# Mutating a nanobody at a helical surface of sigma-24

## The starting design

The starting design was a nanobody modelled against the N-terminal helices of RNA polymerase subunit sigma-24 from Actinomycetota. All structures and binding outcomes described here were computed, and none came from an assay.

Target sequence: MESFDEVVTARLPALLRYAAVLAGDRDLAQDIVQDSLVRAHARWKRIGRMDRPDLYLRRMVLNEYLSLRRRRARRAALEQARRDPVEHDPDHAVGHADRADLWARLADLPPRHRAVLVLRYYEGLADGEIAEVLGCALGSVRVWRSRALATLRLDLELEASR

Starting nanobody: QVQLQESGGGLVQPGGSLRLSCAASGSNLMFVPMGWYRQAPGKQRELVAAIALFGSTDYADSVKGRFTISRDNAKNTVYLQMNSLKPEDTAVYYCTAKDAWNKRLYWGQGTQVTVSS

Here is the predicted structure of the unmutated complex.
């Protein structure tokens, strides 16, 4: 079994880039990965013995990202309830990026649909590997990918009709 | 731009101790690994010690048991505690740090360590 530091040294650039595409923000991606690595380190005896520790690490990064999304959504809802202006929404914060950036368009997708597209087209994973990262059935991956692509196609059609 | 600043070098008698520090400055920094190299006059740079993100260390055989590397990740700072110093430890000591994102290796300007009577 590789030590955790050996795995981190070899795989960290790829995890950071995956997190950056997922989150749309390099600073946020680094925070997500650092938190995920602290958790993985605490459990490395178990994780390091898995068939695909690389997929499990991606799952931990995804779960940390989803957790952040939920906390930010809850905070925004509480601020709205108090009549305070909503400061930002992570999905709409990505809207300050270049409009031609394909990954910025993913900000409008449900988080799991966004994850499927990132894992499939950025990371190049097969549907079975994506199902393992998401912790879901293979059929769910296919459905979510189809819906995500349909949403992107509709958005492109609406922009072109302008 | 990333800059590495060493401190703690100087003149010391055989058997003495020094502690080197190296602080990285710049925005949003993450390094794996950080470490120390040294270069005596007319010789190639050689690894002295390196430390990974979660504390795994690697030491040159010539310094094992005498030198201890440590790091403070919150401060992006690496330390080298040098004990039982010998004349053959005389060299310029360079801090190194490798950027986790792009694997670019950064070097400090070096600090002189001189061990003599």
């Amino acid at each position: 079994m590789e030590s955790f530091d050996e795995v981190v040294t070899a795989r960290l650039p790829a995890l950071l880039r995956y997190a950056a595409v997922l989150a749309g923000d390099r600073d946020l991606a680094q925070d997500i990965v650092q938190d995920s690595l602290v958790r993985a380190h605490a459990r490395w005896k178990r994780i390091g013995r898995m068939d695909r520790p690389d997929l499990y690490l991606r799952r931990m990064v995804l779960n940390e990202y989803l957790s952040l999304r939920r906390r930010r959504a809850r905070r925004a809802a509480l601020e709205q309830a108090r009549r305070d202006p909503v400061e930002h929404d992570p999905d709409h914060a990505v809207g300050h990026a270049d409009r031609a950036d394909l990954w910025a368009r993913l900000a409008d997708l449900p988080p799991r649909h966004r994850a499927v597209l990132v894992l499939r087209y950025y990371e190049g994973l097969a549907d079975g590997e994506i199902a393992e990262v998401l912790g879901c059935a293979l059929g769910s991956v296919r459905v979510w990918r189809s819906r995500a692509l349909a949403t992107l196609r509709l958005d492109l059609e609406l922009e072109a009709s302008r | 731009q990333v800059q590495l600043q060493e401190s703690g070098g100087g003149l010391v008698q055989p058997g003495g101790s020094l502690r080197l520090s190296c602080a990285a400055s710049g925005s949003n920094l993450m390094f794996v690994p950080m470490g120390w190299y040294r270069q005596a006059p007319g010789k190639q740079r050689e690894l002295v010690a390196a430390i990974a993100l979660f504390g795994s260390t690697d030491y040159a055989d010539s310094v094992k048991g005498r030198f201890t590397i440590s790091r403070d990740n919150a401060k992006n700072t690496v330390y080298l505690q040098m004990n039982s110093l010998k004349p053959e430890d005389t060299a310029v000591y360079y801090c190194t740090a490798k950027d986790a994102w792009n694997k670019r290796l950064y070097w400090g300007q070096g600090t002189q360590v001189t061990v003599s009577s």

Residues are numbered sequentially along each chain, not by an antibody scheme. In the nanobody's CDR1, N28 hydrogen-bonded to target D27 and Q30, while M30 lay against target L12, L16, Q30 and Q34. CDR2 surrounded target D5 with hydrogen bonds and set F54 among target F4, V8, L37, V38 and H41. In CDR3, W101 rested on target L16, A20 and R26.

## Round 1: M30I, V32H, W101E and N102L

M30 and W101 had shared target L16, V32 had touched target T9, and N102 had grazed target R17. In the mutant, predicted binding was greatly diminished. No reliable pose emerged. Replacing a large aromatic ring with a carboxylate plausibly contributed, but the mutations were not separated.

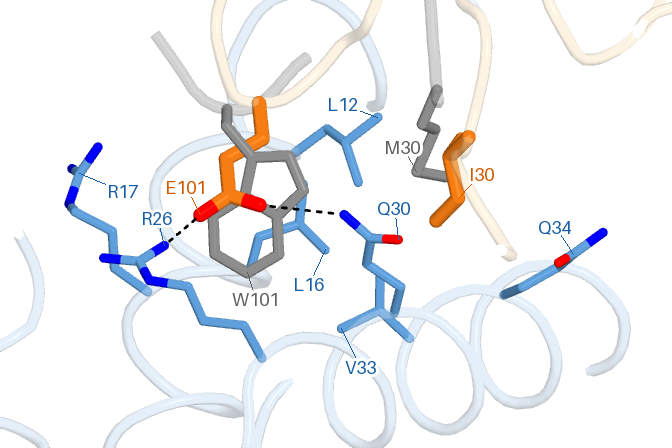
W101E and M30I beside target L12, L16, R17, R26, Q30 and Q34, with old side chains gray, new ones orange and target residues blue. Only one of the repeated predictions is pictured each time, with dashes for its possible hydrogen bonds; the text follows the consensus of the predictions, so the two can differ.

## Round 2: L29F

L29 in CDR1 had only brushed target Q30. The variant was predicted to underperform the incumbent, still the starting design, by a wide margin. It could not be placed with confidence. So slight a contact did not explain the loss; leucine may instead have supported the loop's shape.

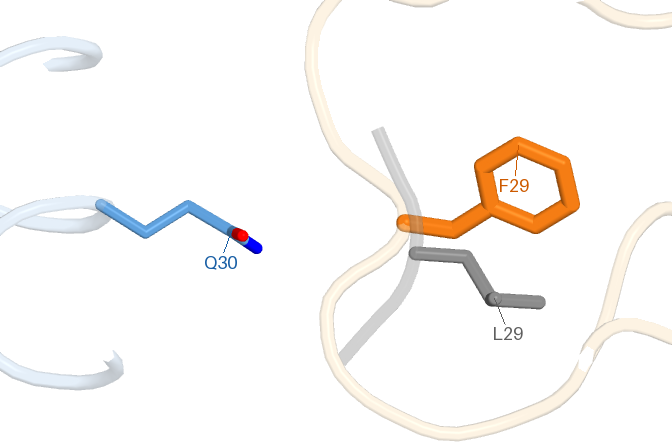
L29F beside target Q30.

## Round 3: N28D, A52L, D99L and W101F

N28 had bonded to target D27 and Q30, A52 had adjoined target D5, D99 had skimmed target R26, and W101 had hydrogen-bonded to target R17 and Q30. The variant's modelled grip was far looser than before. Its position was uncertain. Possible causes included repulsion between D28 and target D27, crowding by L52, and a smaller ring at 101 unable to donate a hydrogen bond.

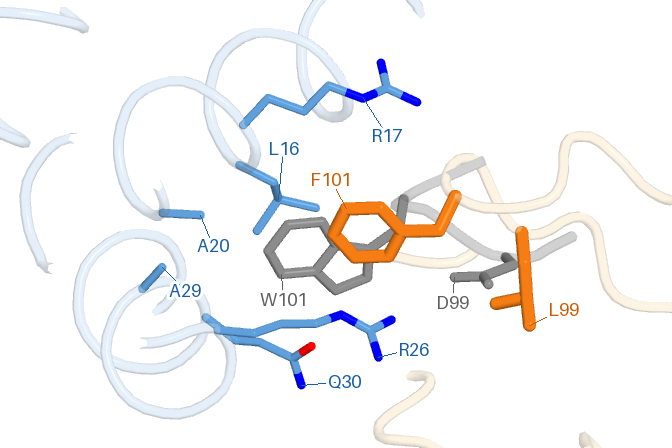
W101F and D99L, laid onto the earlier pose, near target L16, R17, A20, R26 and Q30.

## Round 4: K103E

K103 in CDR3 had made only glancing contact with target P13. Under K103E, the predicted interface became stronger, and this variant became the incumbent. E103 packed against target P13 and formed a salt bridge with target R17. Reversing the charge probably turned an unfavorable neighbor of that arginine into a partner.

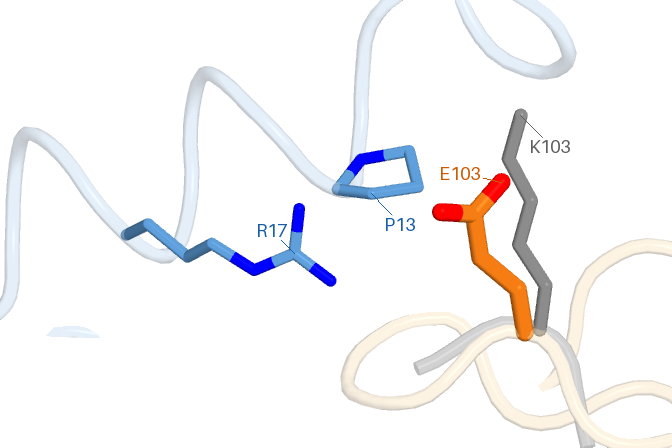
K103E beside target P13 and R17.

## Round 5: N28V, F54V, G55S and W101H

N28 had bonded to target D27 and the G55 backbone to target D5, while F54 and W101 had covered largely nonpolar patches. Computed binding of the mutant was sharply diminished. No dependable pose was found. Shrinking both aromatic residues probably sacrificed buried surface, although no single mutation could be blamed.

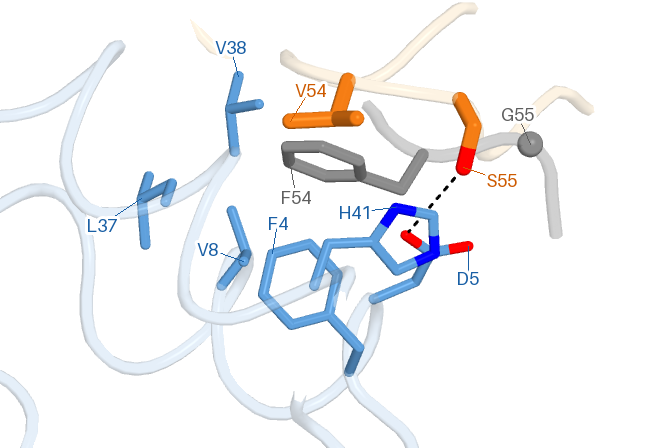
F54V and G55S among target F4, D5, V8, L37, V38 and H41.

## Round 6: L53V

L53 in CDR2 had touched target V8 and bonded through its backbone to target D5. This binder fell far short of the incumbent in the predictions. V53 scarcely reached target D5. Elsewhere, N28 lost its bond to target D27, and M30 and V32 left target L12 and T9, respectively. F31 gained packing against target Q34 and L37, as did W101 against target R17. The shorter, β-branched valine may have altered how the loops sat.

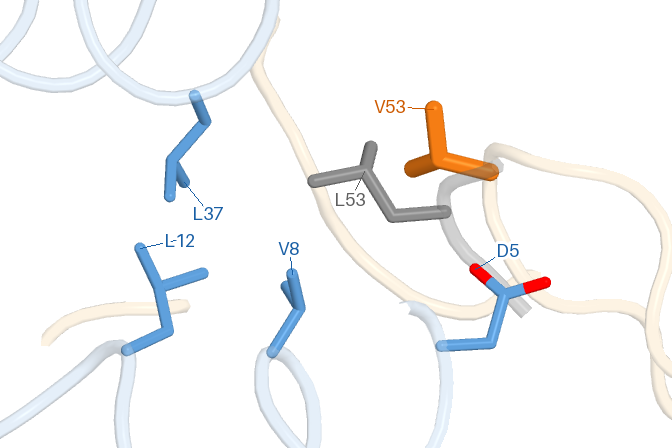
L53V near target D5, V8, L12 and L37.

## Round 7: V32A, L53Q, N102M and E103D

V32 had contacted target T9, L53 target D5 and V8, and E103 target P13 and R17; N102 had lacked a lasting partner. The predicted grip was much looser than before. Q53 kept only the backbone bond to target D5, the other new residues made no stable contact, and N28 lost its bond to target D27. Alanine and aspartate were perhaps too short, and glutamine too polar, to replace their predecessors.

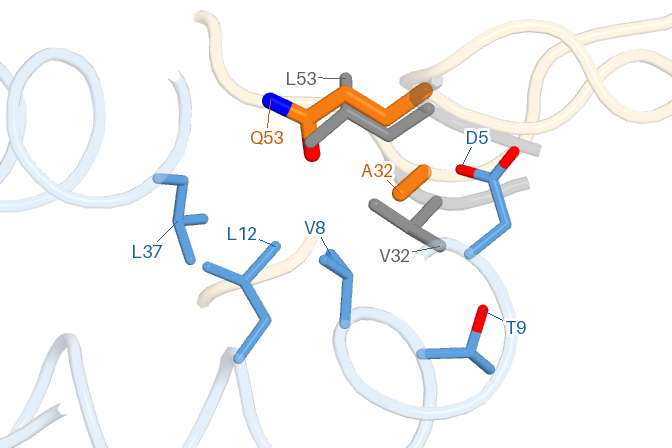
L53Q and V32A near target D5, V8, T9, L12 and L37.

## Round 8: N28G, M30F, P33I and E103H

N28 had bonded to target D27, M30 had occupied the patch around target L12 and L16, and E103 had paired with target R17; P33 had made no regular contact. Under these mutations, the modelled interface became far weaker. The nanobody adopted a different pose, with F30 against target V21, L102, W103 and Y122, and I33 against target E157. G28 and H103 merely grazed the target. The move suggested that the altered loops no longer suited the original site.

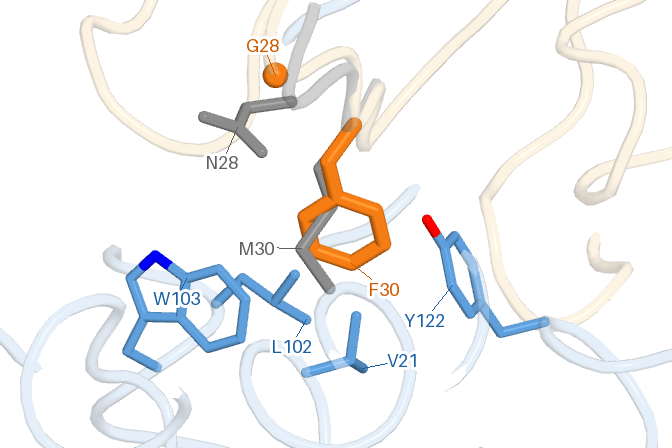
M30F and N28G, with the old binder laid onto the new pose, near target V21, L102, W103 and Y122.

## Round 9: D58N

D58 in CDR2 had held no consistent contact with the target. Predicted binding was essentially preserved in the mutant, and the incumbent was retained. N58 also found no partner, so this charge apparently mattered little.

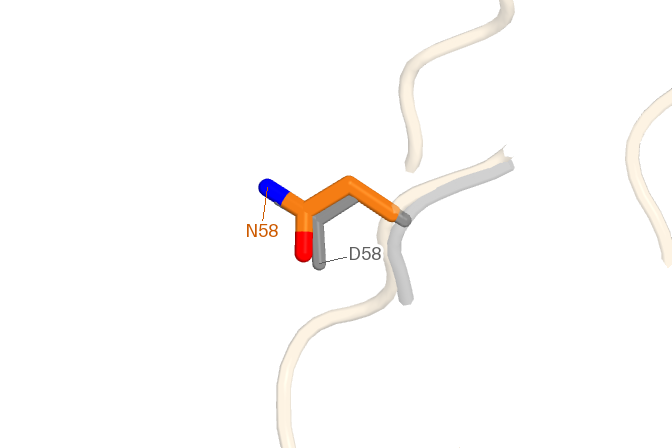
D58N, with no target residue close enough to be drawn.

## Round 10: N102D

N102 in CDR3 had not engaged the target steadily. The variant was predicted to perform much like the incumbent and was not adopted. D102 formed no lasting contact either, suggesting that an acid gained little simply from lying near target R17.

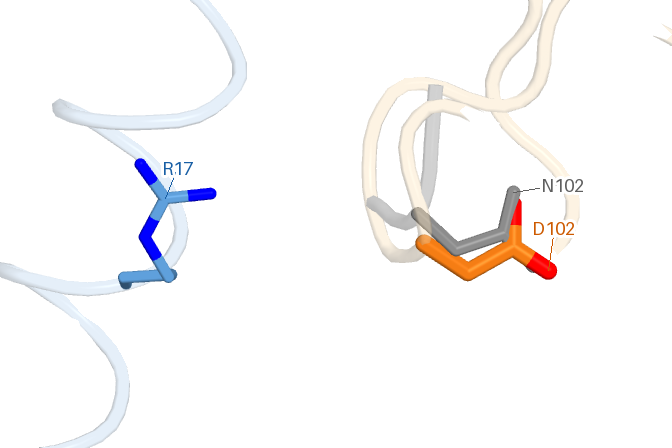
N102D near target R17.

## Round 11: V32K, P33I, K98Q and N102D

Of these residues, only V32 had made steady contact, with target T9. The variant's computed grip was tighter than before, and it became the incumbent, carrying all four mutations alongside K103E. K32 kept the packing against target T9 and added a hydrogen bond to its backbone. I33 brushed the same threonine, while Q98 and D102 had no stable partners. F54 regained target V38, and L53 lost its backbone bond to target D5. Lysine's long chain and terminal amine could explain the gain, but V32K was never tested alone.

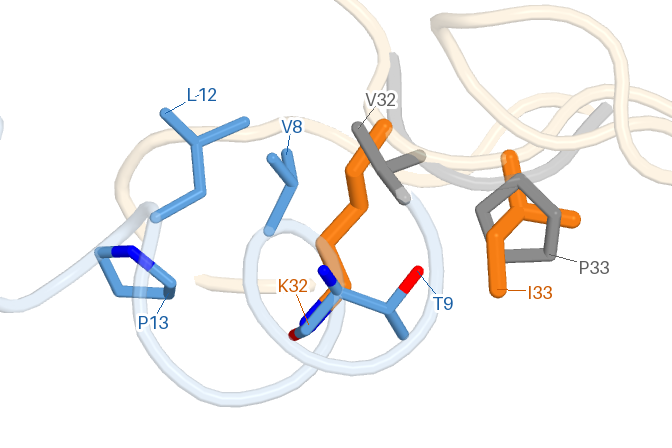
V32K and P33I beside target V8, T9, L12 and P13.

## Round 12: A52V, L53F, F54H and G55P

This CDR2 stretch had enclosed target D5, with L53 lightly touching the target and F54 filling the patch around target V8 and L37. With these mutations, the predicted interface became much weaker. No trustworthy pose remained. Proline lacks a backbone NH to offer target D5, and histidine is more polar than phenylalanine; either could have contributed.

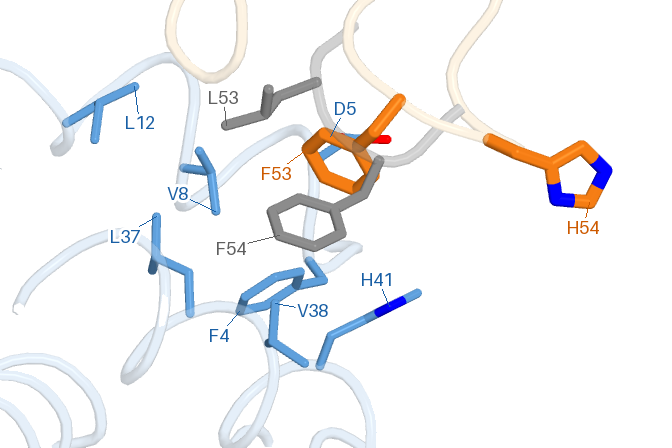
F54H and L53F, laid onto the earlier pose, among target F4, D5, V8, L12, L37, V38 and H41.

## Round 13: N28Y, A52E, F54R and W101Q

N28 had bonded to target D27 and Q30, A52 had rested on target D5, and F54 and W101 had held their respective patches. The mutant's expected binding was severely diminished. Its placement was unresolved. Polar replacements for both aromatics and an acid beside target D5 were all plausible liabilities.

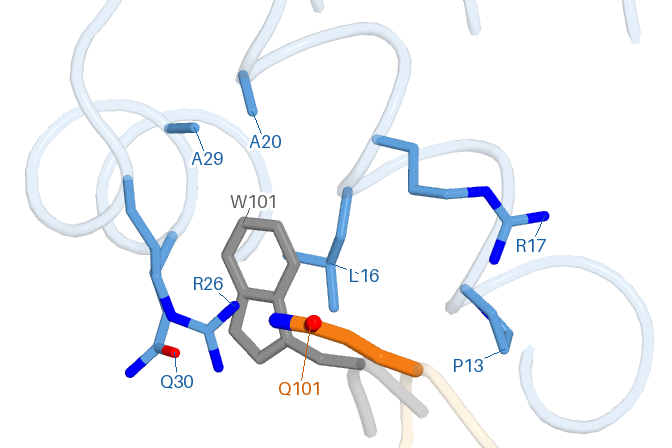
W101Q, laid onto the earlier pose, near target L16, R17, A20, R26 and Q30.

## Round 14: L53V

In the incumbent, L53 had only skimmed target D5, V8, L12 and L37. The valine variant was predicted to underperform it heavily. This time no convincing pose was obtained. Such light contacts did not account for the loss, which, together with round 6, suggested that leucine helped to shape CDR2.

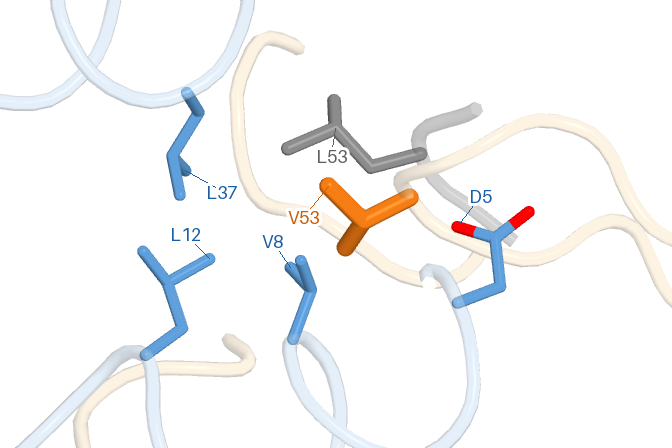
L53V, laid onto the earlier pose, near target D5, V8, L12 and L37.

## Round 15: G55Y

G55 had hydrogen-bonded to target D5 through its backbone. The variant's predicted hold was far looser than before. Y55 made no persistent contact, and F54 lost its packing against target V8. Glycine probably allowed a tight turn that tyrosine could not readily adopt.

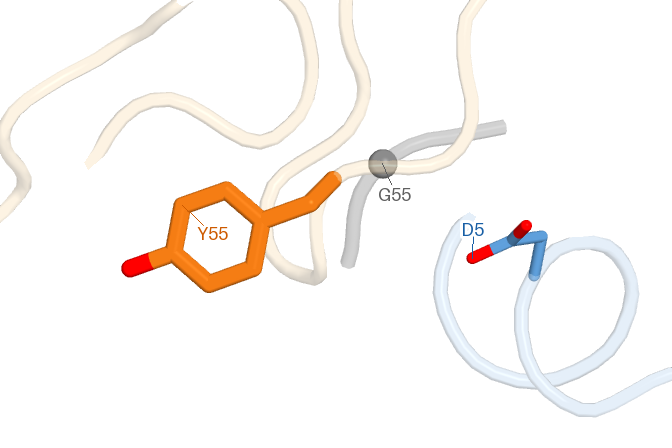
G55Y beside target D5.

## The final design

The best design came from round 11 and carried V32K, P33I, K98Q, N102D and K103E. It had a confidently modelled interface and was predicted to bind far better than the starting nanobody.

Final sequence: QVQLQESGGGLVQPGGSLRLSCAASGSNLMFKIMGWYRQAPGKQRELVAAIALFGSTDYADSVKGRFTISRDNAKNTVYLQMNSLKPEDTAVYYCTAQDAWDERLYWGQGTQVTVSS

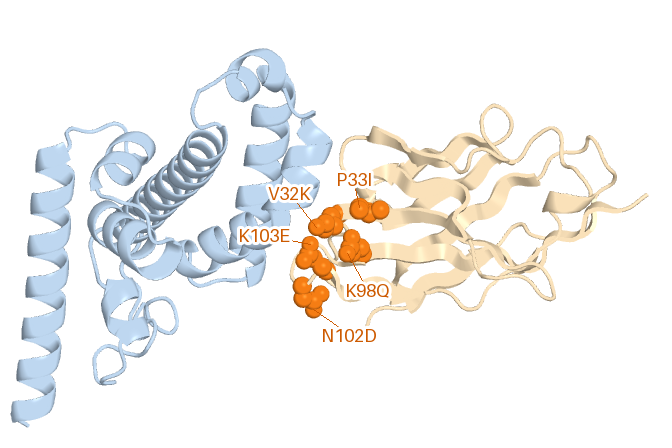
The final complex, with the target pale blue, the binder pale orange and side chains that differ from the start as orange spheres.

## What the target wanted from a binder

The predictions favored large hydrophobic side chains against the helices: F54 at target F4, V8, L37, V38 and H41, M30 at target L12 and L16, and W101 at target L16, A20 and R26. Polar contacts framed them, with N28 bonding to target D27 and Q30, and S56 and the backbones of F54 and G55 bonding to target D5. Positions 28, 30, 54 and 101 were only mutated in combination, so their individual importance was inferred from contacts.

The favored designs also had glutamate at 103 and, in the best, lysine at 32 reaching target T9. E103 still packed on target P13 in the final model, although its salt bridge to target R17 was no longer evident.

The predictions most clearly disfavored L29F, L53V and G55Y, each very costly alone, whereas D58N and N102D were tolerated. They thus favored keeping both leucines and the glycine, which probably shaped the binding loops despite making little side-chain contact with the target.